Interviewer: What chemical problem does this site pose?

Designer: A binder has to cover exposed hydrophobic side chains while accommodating the arginines beside them, which are costly to bury without polar partners. The target is a putative toxin-antitoxin system antitoxin component (TIGR02293 family) from Spirosomataceae, possibly just one domain of it. Every structure and binding outcome here is computed rather than measured.

Interviewer: The target sequence is MKQPIVLTRLQNPLDLIELSRKGLSRAAVDLVAKKLSLSDREMARILNISERTFHRYTPDTQLDTSSTERLLKLMLLYQHGEEVFANLEDFKPWMRQSMRIFGDKSALDLLDTVTGFEWVDNVLSRIEFGTYS

The starting binder, a 92-residue minibinder, is SAEEDARALTPANIGMIMALMDLELTQKEVDAAGGDQEKLAEAKRFAVAALDKLADIVADHRSRRPSVPLTAHSLQLIKNVRDLAAEILSRQ

Modelled complex:
């Protein structure tokens, strides 16, 4: 339910903005982290939440607008990667591989910044359409 | 089309495109280095590494799908990787 409906709605920028302002719960973060095989440490870093604060959240704790937007952008990024790689299980190792195009870091290492999200998504588009910049 | 893109995006083709991106980065770095011989030597090592990856990709395809020929798109990607690596390797 959550993944197919959320991903469809998230391609509309207005729906992304509205959902970011509503906020998603700490429980939603756990579902995403399990699906994407991300640790609590990795997820806290991506959401720009200190590990201490992240571990204090209860399942009903609502993320702020910024952290919710990062979670949603993460879901969109992995959706795009899944489309490019034909399945999520082939895409996951790619996100963890150190690459020269990412300055000898992994794509996952860059997701603590908006620029990193955009950069990784741009590389996925270049793979998908064969376009170079 | 999405179907053509999905077929063109085999694991082998994705690997070849990534090798091209690495070579393109290397070419830009050498261009920016203005004749720095250490940077040129490094670039040539990267070009050799890209050719080694290409060889591994092609060998893996032949091992897993021995009766399936590489597509015209795959052959073009192979040529592009080889041509760009050769350009870097030819620099003085």
């Amino acid at each position: 339910m959550k993944q197919p409906i959320v991903l469809t709605r998230l391609q509309n920028p207005l729906d992304l903005i509205e959902l970011s302002r509503k906020g998603l719960s700490r429980a939603a973060v756990d579902l995403v982290a399990k699906k994407l095989s991300l640790s609590d440490r990795e997820m806290a870093r991506i959401l720009n939440i200190s590990e201490r604060t992240f571990h204090r959240y209860t399942p009903d704790t609502q993320l702020d607008t910024s952290s919710t937007e990062r979670l949603l952008k993460l879901m969109l990024l992995y959706q795009h990667g899944e489309e490019v790689f034909a399945n999520l299980e082939d895409f996951k190792p790619w996100m963890r591989q150190s690459m020269r195009i990412f300055g000898d870091k992994s794509a996952l290492d860059l997701l603590d910044t908006v620029t990193g999200f955009e950069w990784v998504d741009n590389v996925l588009s270049r793979i998908e359409f064969g376009t170079y910049s | 089309s999405a179907e053509e893109d999905a077929r063109a995006l085999t694991p082998a083709n994705i690997g070849m495109i990534m090798a091209l991106m690495d070579l393109e980065l290397t070419q830009k770095e050498v261009d920016a280095a203005g004749g720095d011989q250490e940077k040129l030597a490094e670039a040539k090592r990267f070009a050799v590494a890209a050719l080694d990856k290409l060889a591994d990709i092609v060998a893996d395809h032949r091992s897993r799908r021995p009766s399936v020929p590489l597509t015209a798109h795959s052959l073009q990607l192979i040529k592009n990787v080889r041509d760009l690596a050769a350009e870097i390797l030819s620099r003085q």

How do they meet?

Designer: Mostly through the binder's first helix. Its Leu9, Ile14, Ile17, Met18 and Met21 lie against a patch that includes the target's Phe85, Trp94, Met99 and Ile127, while its polar residues reach the target's Arg100 and Arg126. This design begins as the current lead.

Interviewer: Is binding enhanced by the variant with tyrosine in place of Thr26 and tryptophan in place of Glu29?

Designer: No, it's predicted to be greatly diminished. In the lead, Thr26 hydrogen-bonds to the target's Arg100 and Glu29 forms a salt bridge with it. The variant has no reliable pose. Trading compact polar partners for bulky rings plausibly leaves the arginine unsatisfied, though neither swap is isolated.

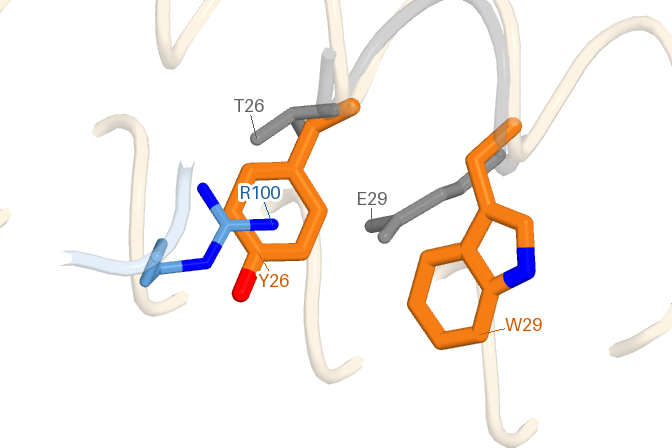
Tyrosine and tryptophan in place of Thr26 and Glu29, overlaid on the earlier pose near Arg100, with old side chains gray, new ones orange and target residues blue. Here and below, any dashes link polar atoms that lie close in one sampled model; the description keeps to bonds found in a majority of the models.

Interviewer: If tryptophan went in place of Leu9 and tyrosine in place of Asp22, would the complex be more or less stable?

Designer: Less stable, as modelled. Leu9 rests against the target's Val84, Ile127 and Glu128, and Asp22 makes a backbone hydrogen bond to its Arg100. The variant's placement is uncertain, so I can't tell which ring is responsible.

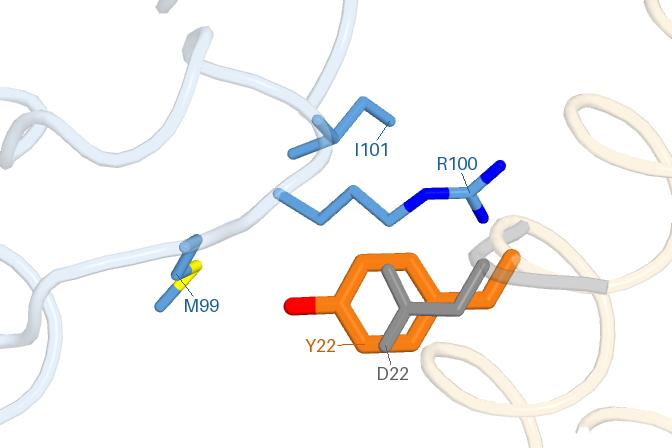
Tyrosine in place of Asp22, with the target's Met99, Arg100 and Ile101.

Interviewer: Would serine in place of Asp22, alone, hurt how the binder sticks?

Designer: Yes, it's predicted to hurt, and no dependable pose emerges. Serine could still offer the backbone hydrogen bond, so I infer that aspartate's negative charge matters beside the target's Arg100.

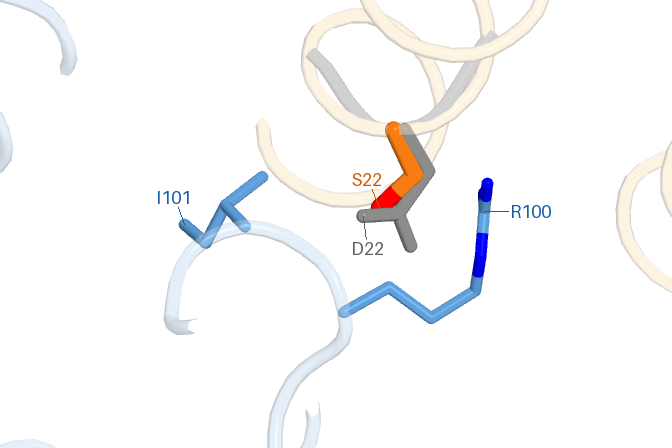
Serine in place of Asp22, overlaid on the earlier pose near the target's Arg100 and Ile101.

Interviewer: What happens when the binder carries phenylalanine in place of Met18?

Designer: Predicted binding deteriorates. Met18 nestles against the target's Trp94 and Met99, whereas the phenylalanine variant can't be placed with confidence. Both side chains are hydrophobic, so shape may be the issue: methionine can bend to fit where a rigid ring cannot.

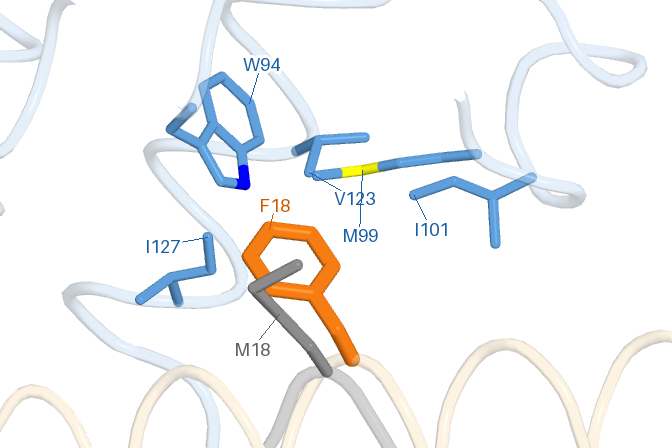
Phenylalanine in place of Met18, with the target's Trp94, Met99, Ile101, Val123 and Ile127.

Interviewer: Does asparagine in place of Leu25 enhance binding?

Designer: No, the prediction has it diminished. Leu25 lies against the target's Arg100, and with asparagine the docking becomes unclear. Arginine has a hydrocarbon stem and a flat face that leucine can cover, and a small polar amide probably does that poorly.

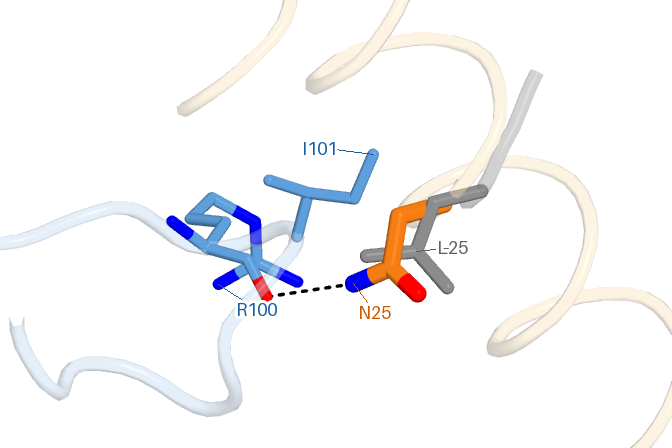
Asparagine in place of Leu25, with the target's Arg100 and Ile101.

Interviewer: With phenylalanine in place of Ile17 and lysine in place of Phe46, is the complex more or less stable?

Designer: Much less stable, by prediction. Ile17 touches the target's Ile127 and Tyr132, while Phe46, on the binder's second helix, leans on the target's Arg100. No convincing pose survives. Lysine would bring positive charge up to that arginine, and the new ring at 17 could add crowding.

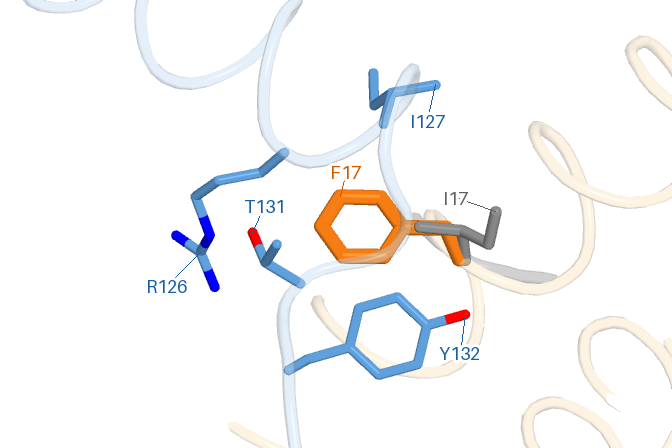
Phenylalanine in place of Ile17, with the target's Arg126, Ile127, Thr131 and Tyr132.

Interviewer: Would phenylalanine in place of Ile17 hurt if paired with arginine in place of Gln76?

Designer: Yes, it's expected to hurt, and again the pose is unresolved. Gln76, on the binder's third helix, has no lasting target contact to lose. Suspicion therefore falls on the ring at 17, though it never appears alone.

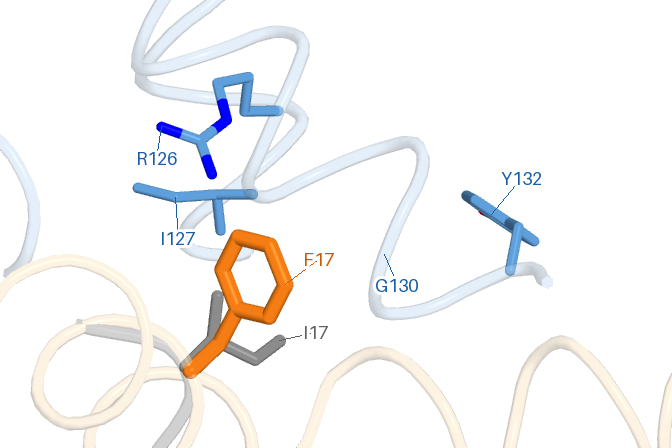
Phenylalanine in place of Ile17, with the target's Arg126, Ile127, Gly130 and Tyr132.

Interviewer: What happens to binding with tyrosine in place of Leu9?

Designer: It improves in the prediction, and this variant becomes the current lead. Leucine's packing against the target's Val84, Ile127 and Glu128 disappears, and tyrosine holds no consistent contact of its own. The contacts don't explain the gain, but they suggest that this packing is dispensable.

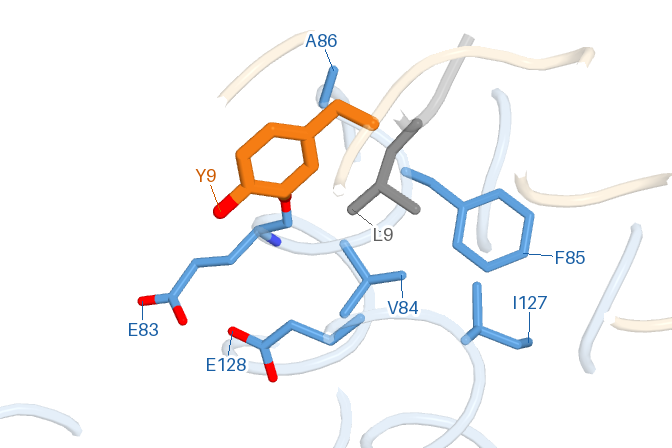
Tyrosine in place of Leu9, with the target's Glu83, Val84, Phe85, Ala86, Ile127 and Glu128.

Interviewer: Is binding enhanced by phenylalanine in place of Leu25 and threonine in place of Phe46?

Designer: No, computed binding is sharply diminished. Both original residues press against the target's Arg100, and the variant finds no trustworthy pose. One side chain grows while the other shrinks, which may spoil the fit around the arginine.

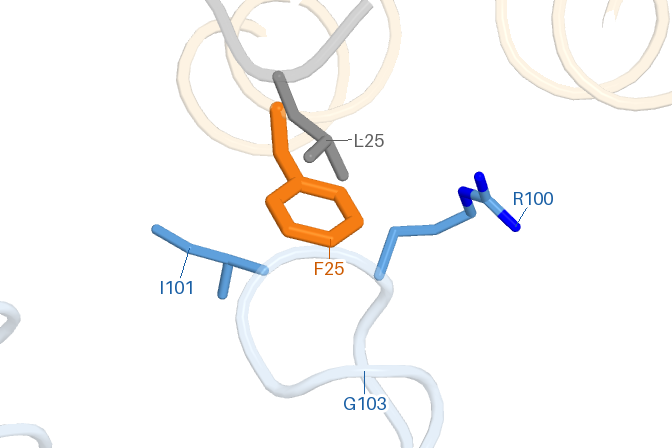
Phenylalanine in place of Leu25, with the target's Arg100, Ile101 and Gly103.

Interviewer: If methionine went in place of Ile17 and lysine in place of Arg62, would the complex be more or less stable?

Designer: More stable, as modelled, and both swaps carry forward. In the lead, Ile17 now meets the target's Ile127 and Gly130. Methionine keeps Ile127 and reaches the target's Arg126, although the binder's Met21 loses touch with the target's Ile101. Neither residue at 62 steadily engages the target. A longer, unbranched chain at 17 is a plausible explanation, but the swaps come together.

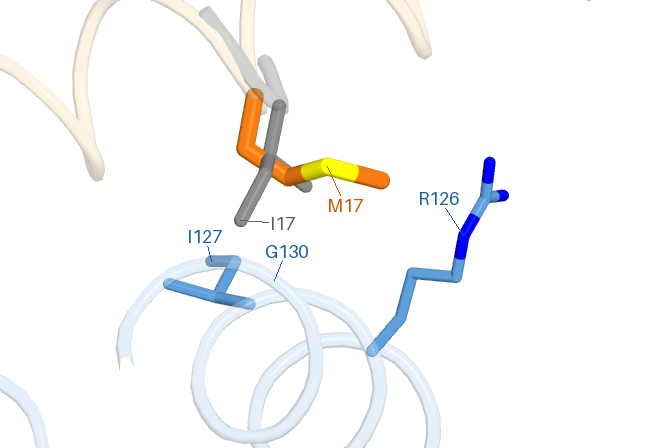
Methionine in place of Ile17, with the target's Arg126, Ile127 and Gly130.

Interviewer: Would histidine in place of Phe46 and glutamate in place of Ala49 hurt?

Designer: No, it's predicted to help, and the pair joins the current lead. Phenylalanine only packs against the target's Arg100, while histidine preserves that packing and adds a hydrogen bond. Position 49 has no persistent contact before or after. A ring with a polar nitrogen seems well suited to arginine, though glutamate's charge might also contribute from a distance.

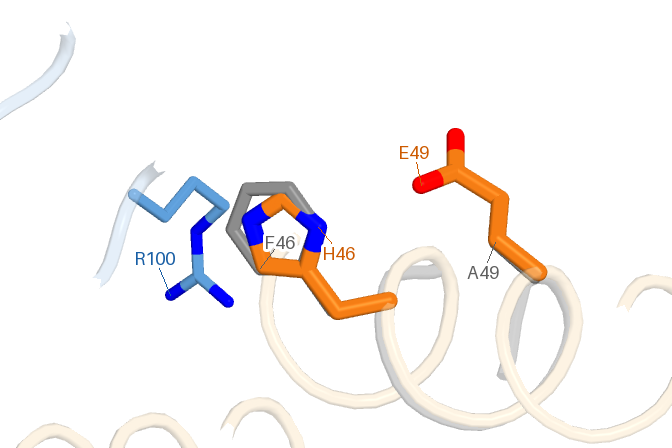
Histidine in place of Phe46 and glutamate in place of Ala49, with the target's Arg100.

Interviewer: What happens when the binder carries tryptophan in place of Arg7?

Designer: Modelled binding deteriorates. Arg7, early in the first helix, touches the target's Ala86. Tryptophan keeps that contact and also reaches the target's Tyr132, but the binder's His73 comes away from the target's Ser133. The gain in one spot may disturb the fit in another.

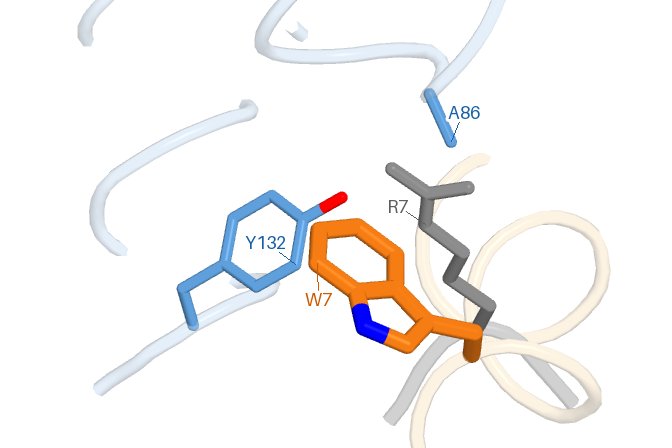
Tryptophan in place of Arg7, with the target's Ala86 and Tyr132.

Interviewer: Do tyrosine in place of Met21 and aspartate in place of Glu29 enhance binding?

Designer: No, predicted binding falls steeply, with no settled pose. Met21 sits among the target's Val123, Arg126 and Ile127, where tyrosine may be too bulky. Aspartate retains the charge of Glu29 but is a carbon shorter, and may not reach the target's Arg100. Either could be responsible.

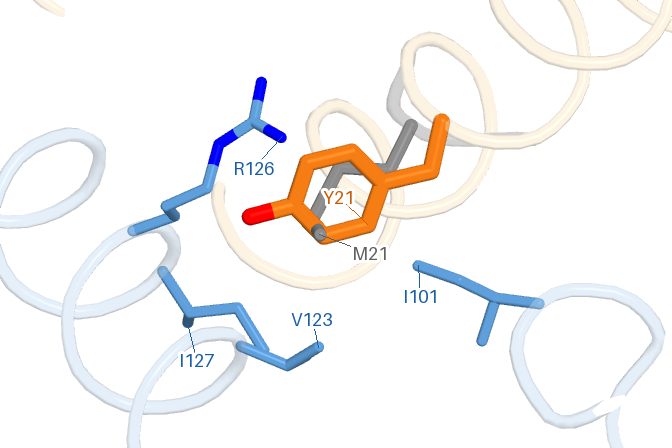
Tyrosine in place of Met21, with the target's Ile101, Val123, Arg126 and Ile127.

Interviewer: With aspartate in place of Glu24 and arginine in place of Glu29, is the complex more or less stable?

Designer: Far less stable, according to the prediction. Glu24 forms a salt bridge with the target's Arg126, as Glu29 does with its Arg100. The variant's position is in doubt, but shortening one acid and reversing the other's charge would presumably undermine both pairings.

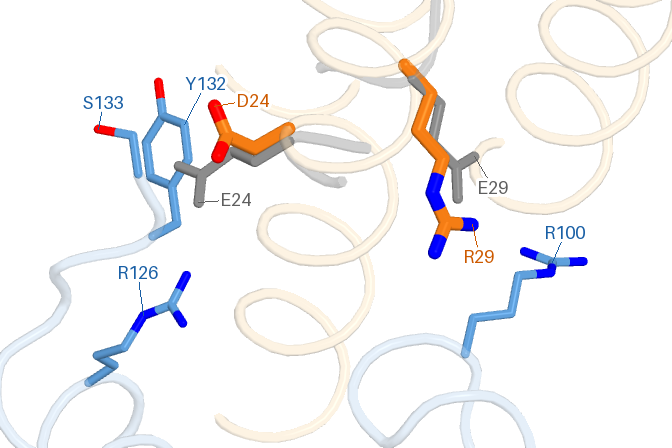
Aspartate in place of Glu24 and arginine in place of Glu29, with the target's Arg100, Arg126, Tyr132 and Ser133.

Interviewer: Would tyrosine in place of Met18 and tryptophan in place of Asp22 hurt?

Designer: Yes, it's predicted to hurt badly. In the current lead, Met18 contacts the target's Trp94, Met99 and Ile127, and Asp22 now makes a salt bridge with its Arg100. No credible pose remains. That agrees with the earlier single swaps, which suggest flexibility matters at 18 and charge at 22.

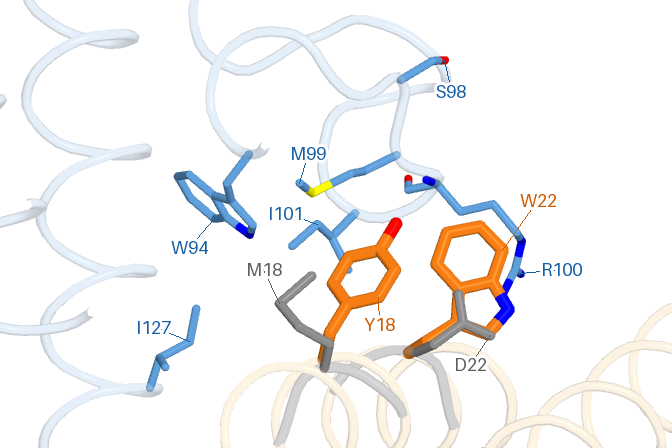
Tyrosine in place of Met18 and tryptophan in place of Asp22, overlaid on the earlier pose near the target's Trp94, Met99, Arg100 and Ile127.

Interviewer: What happens with aspartate in place of Glu24 and alanine in place of Leu25?

Designer: Computed binding deteriorates severely, and the binder shifts. Asp24 touches the target's Ser133 instead of pairing with its Arg126, while Ala25 gives up leucine's hold on the target's Arg100 and Ile101. The binder's Met17, Leu20 and Met21 pick up the target's Tyr132. Meanwhile its Asn13, Met17 and His46 lose, respectively, contact with Thr131, contact with Arg126 and the hydrogen bond to Arg100. I infer that the shorter side chains no longer hold the helix in register.

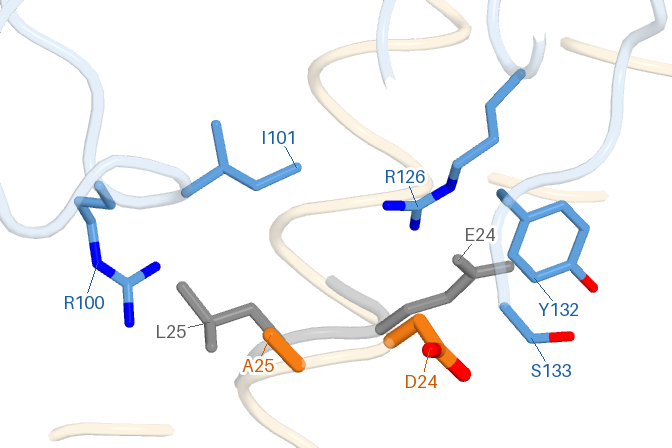
Aspartate in place of Glu24 and alanine in place of Leu25, with the target's Arg100, Ile101, Arg126, Tyr132 and Ser133.

Interviewer: Is binding enhanced by leucine in place of Met17 and arginine in place of Glu24?

Designer: No, it's expected to be much diminished, and the pose is unreliable. Met17 now lies against the target's Arg126 and Gly130, and Glu24 pairs with that same arginine. Charge repulsion is a likely cause, so leucine's own effect is unclear.

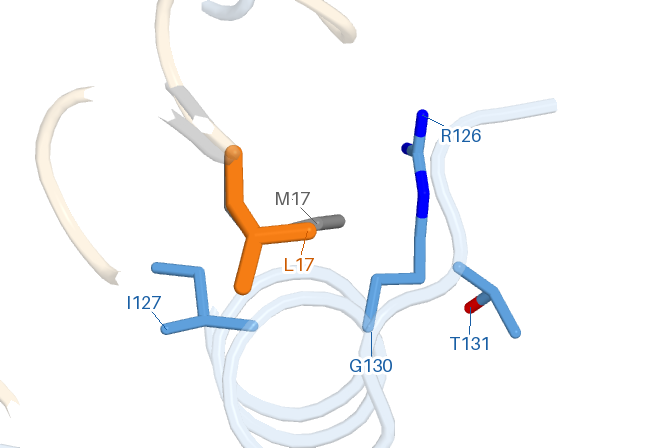
Leucine in place of Met17, with the target's Arg126, Ile127, Gly130 and Thr131.

Interviewer: If valine went in place of Ile57 and aspartate in place of Ser67, would the complex be more or less stable?

Designer: More stable, as modelled, so both are kept. Position 57 is in the binder's second helix and 67 is in a loop. Neither steadily touches the target before or after, so the contacts leave this gain unexplained.

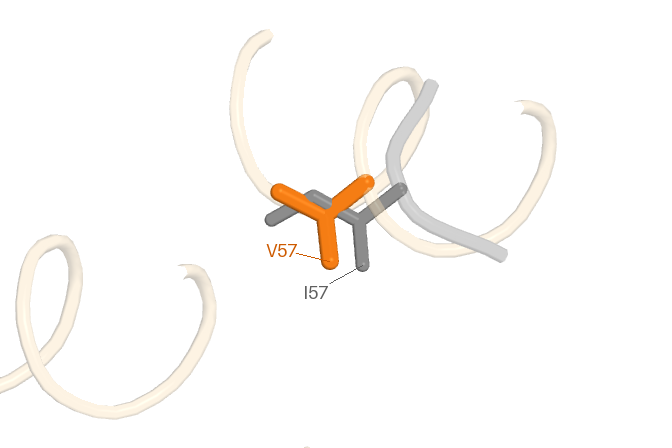
Valine in place of Ile57, with no target residue close enough to be drawn.

Interviewer: Which design is best overall?

Designer: That one. It carries Tyr9, Met17, His46, Glu49, Val57, Lys62 and Asp67, has a confidently modelled interface, and is predicted to bind far better than the start.

Its sequence is SAEEDARAYTPANIGMMMALMDLELTQKEVDAAGGDQEKLAEAKRHAVEALDKLADVVADHKSRRPDVPLTAHSLQLIKNVRDLAAEILSRQ

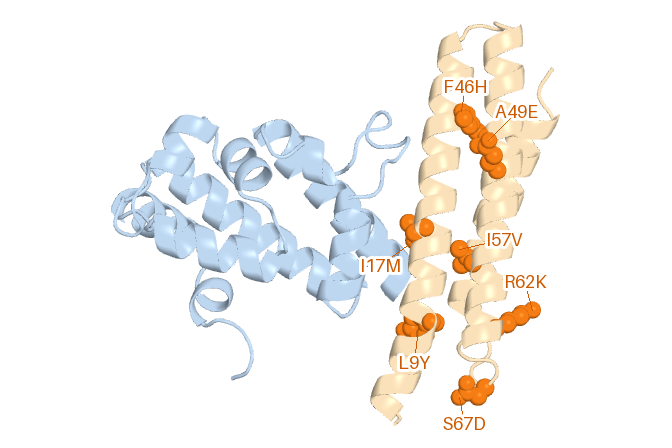
The final complex, with the target pale blue, the binder pale orange and side chains that differ from the start as orange spheres.

Interviewer: So what does this target want from a binder?

Designer: The predictions favor surrounding the target's Arg100 with complementary partners: acids at binder positions 22 and 29, a hydrogen-bonding threonine at 26, leucine at 25 for packing, and histidine at 46 for both packing and hydrogen bonding. For the target's Arg126, they favor the reach of glutamate at 24.

Across the target's Phe85, Met99, Val123 and Ile127 and the neighboring Arg126 and Gly130, they favor isoleucine at binder position 14 and flexible methionines at 17, 18 and 21. The binder's Thr10, Asn13 and His73 add hydrogen bonds to the target's Tyr132 and the backbone of Thr131 and Gly130, respectively, though those positions, like 14, are never varied.

They disfavor aromatic rings at 17, 18 and 21, tryptophan at 7, positive charges facing the arginines, shortened acids, and losing Asp22 or Leu25. Much of that rests on paired swaps, so it's firmest at 7, 18, 22 and 25, where single swaps isolate the effect.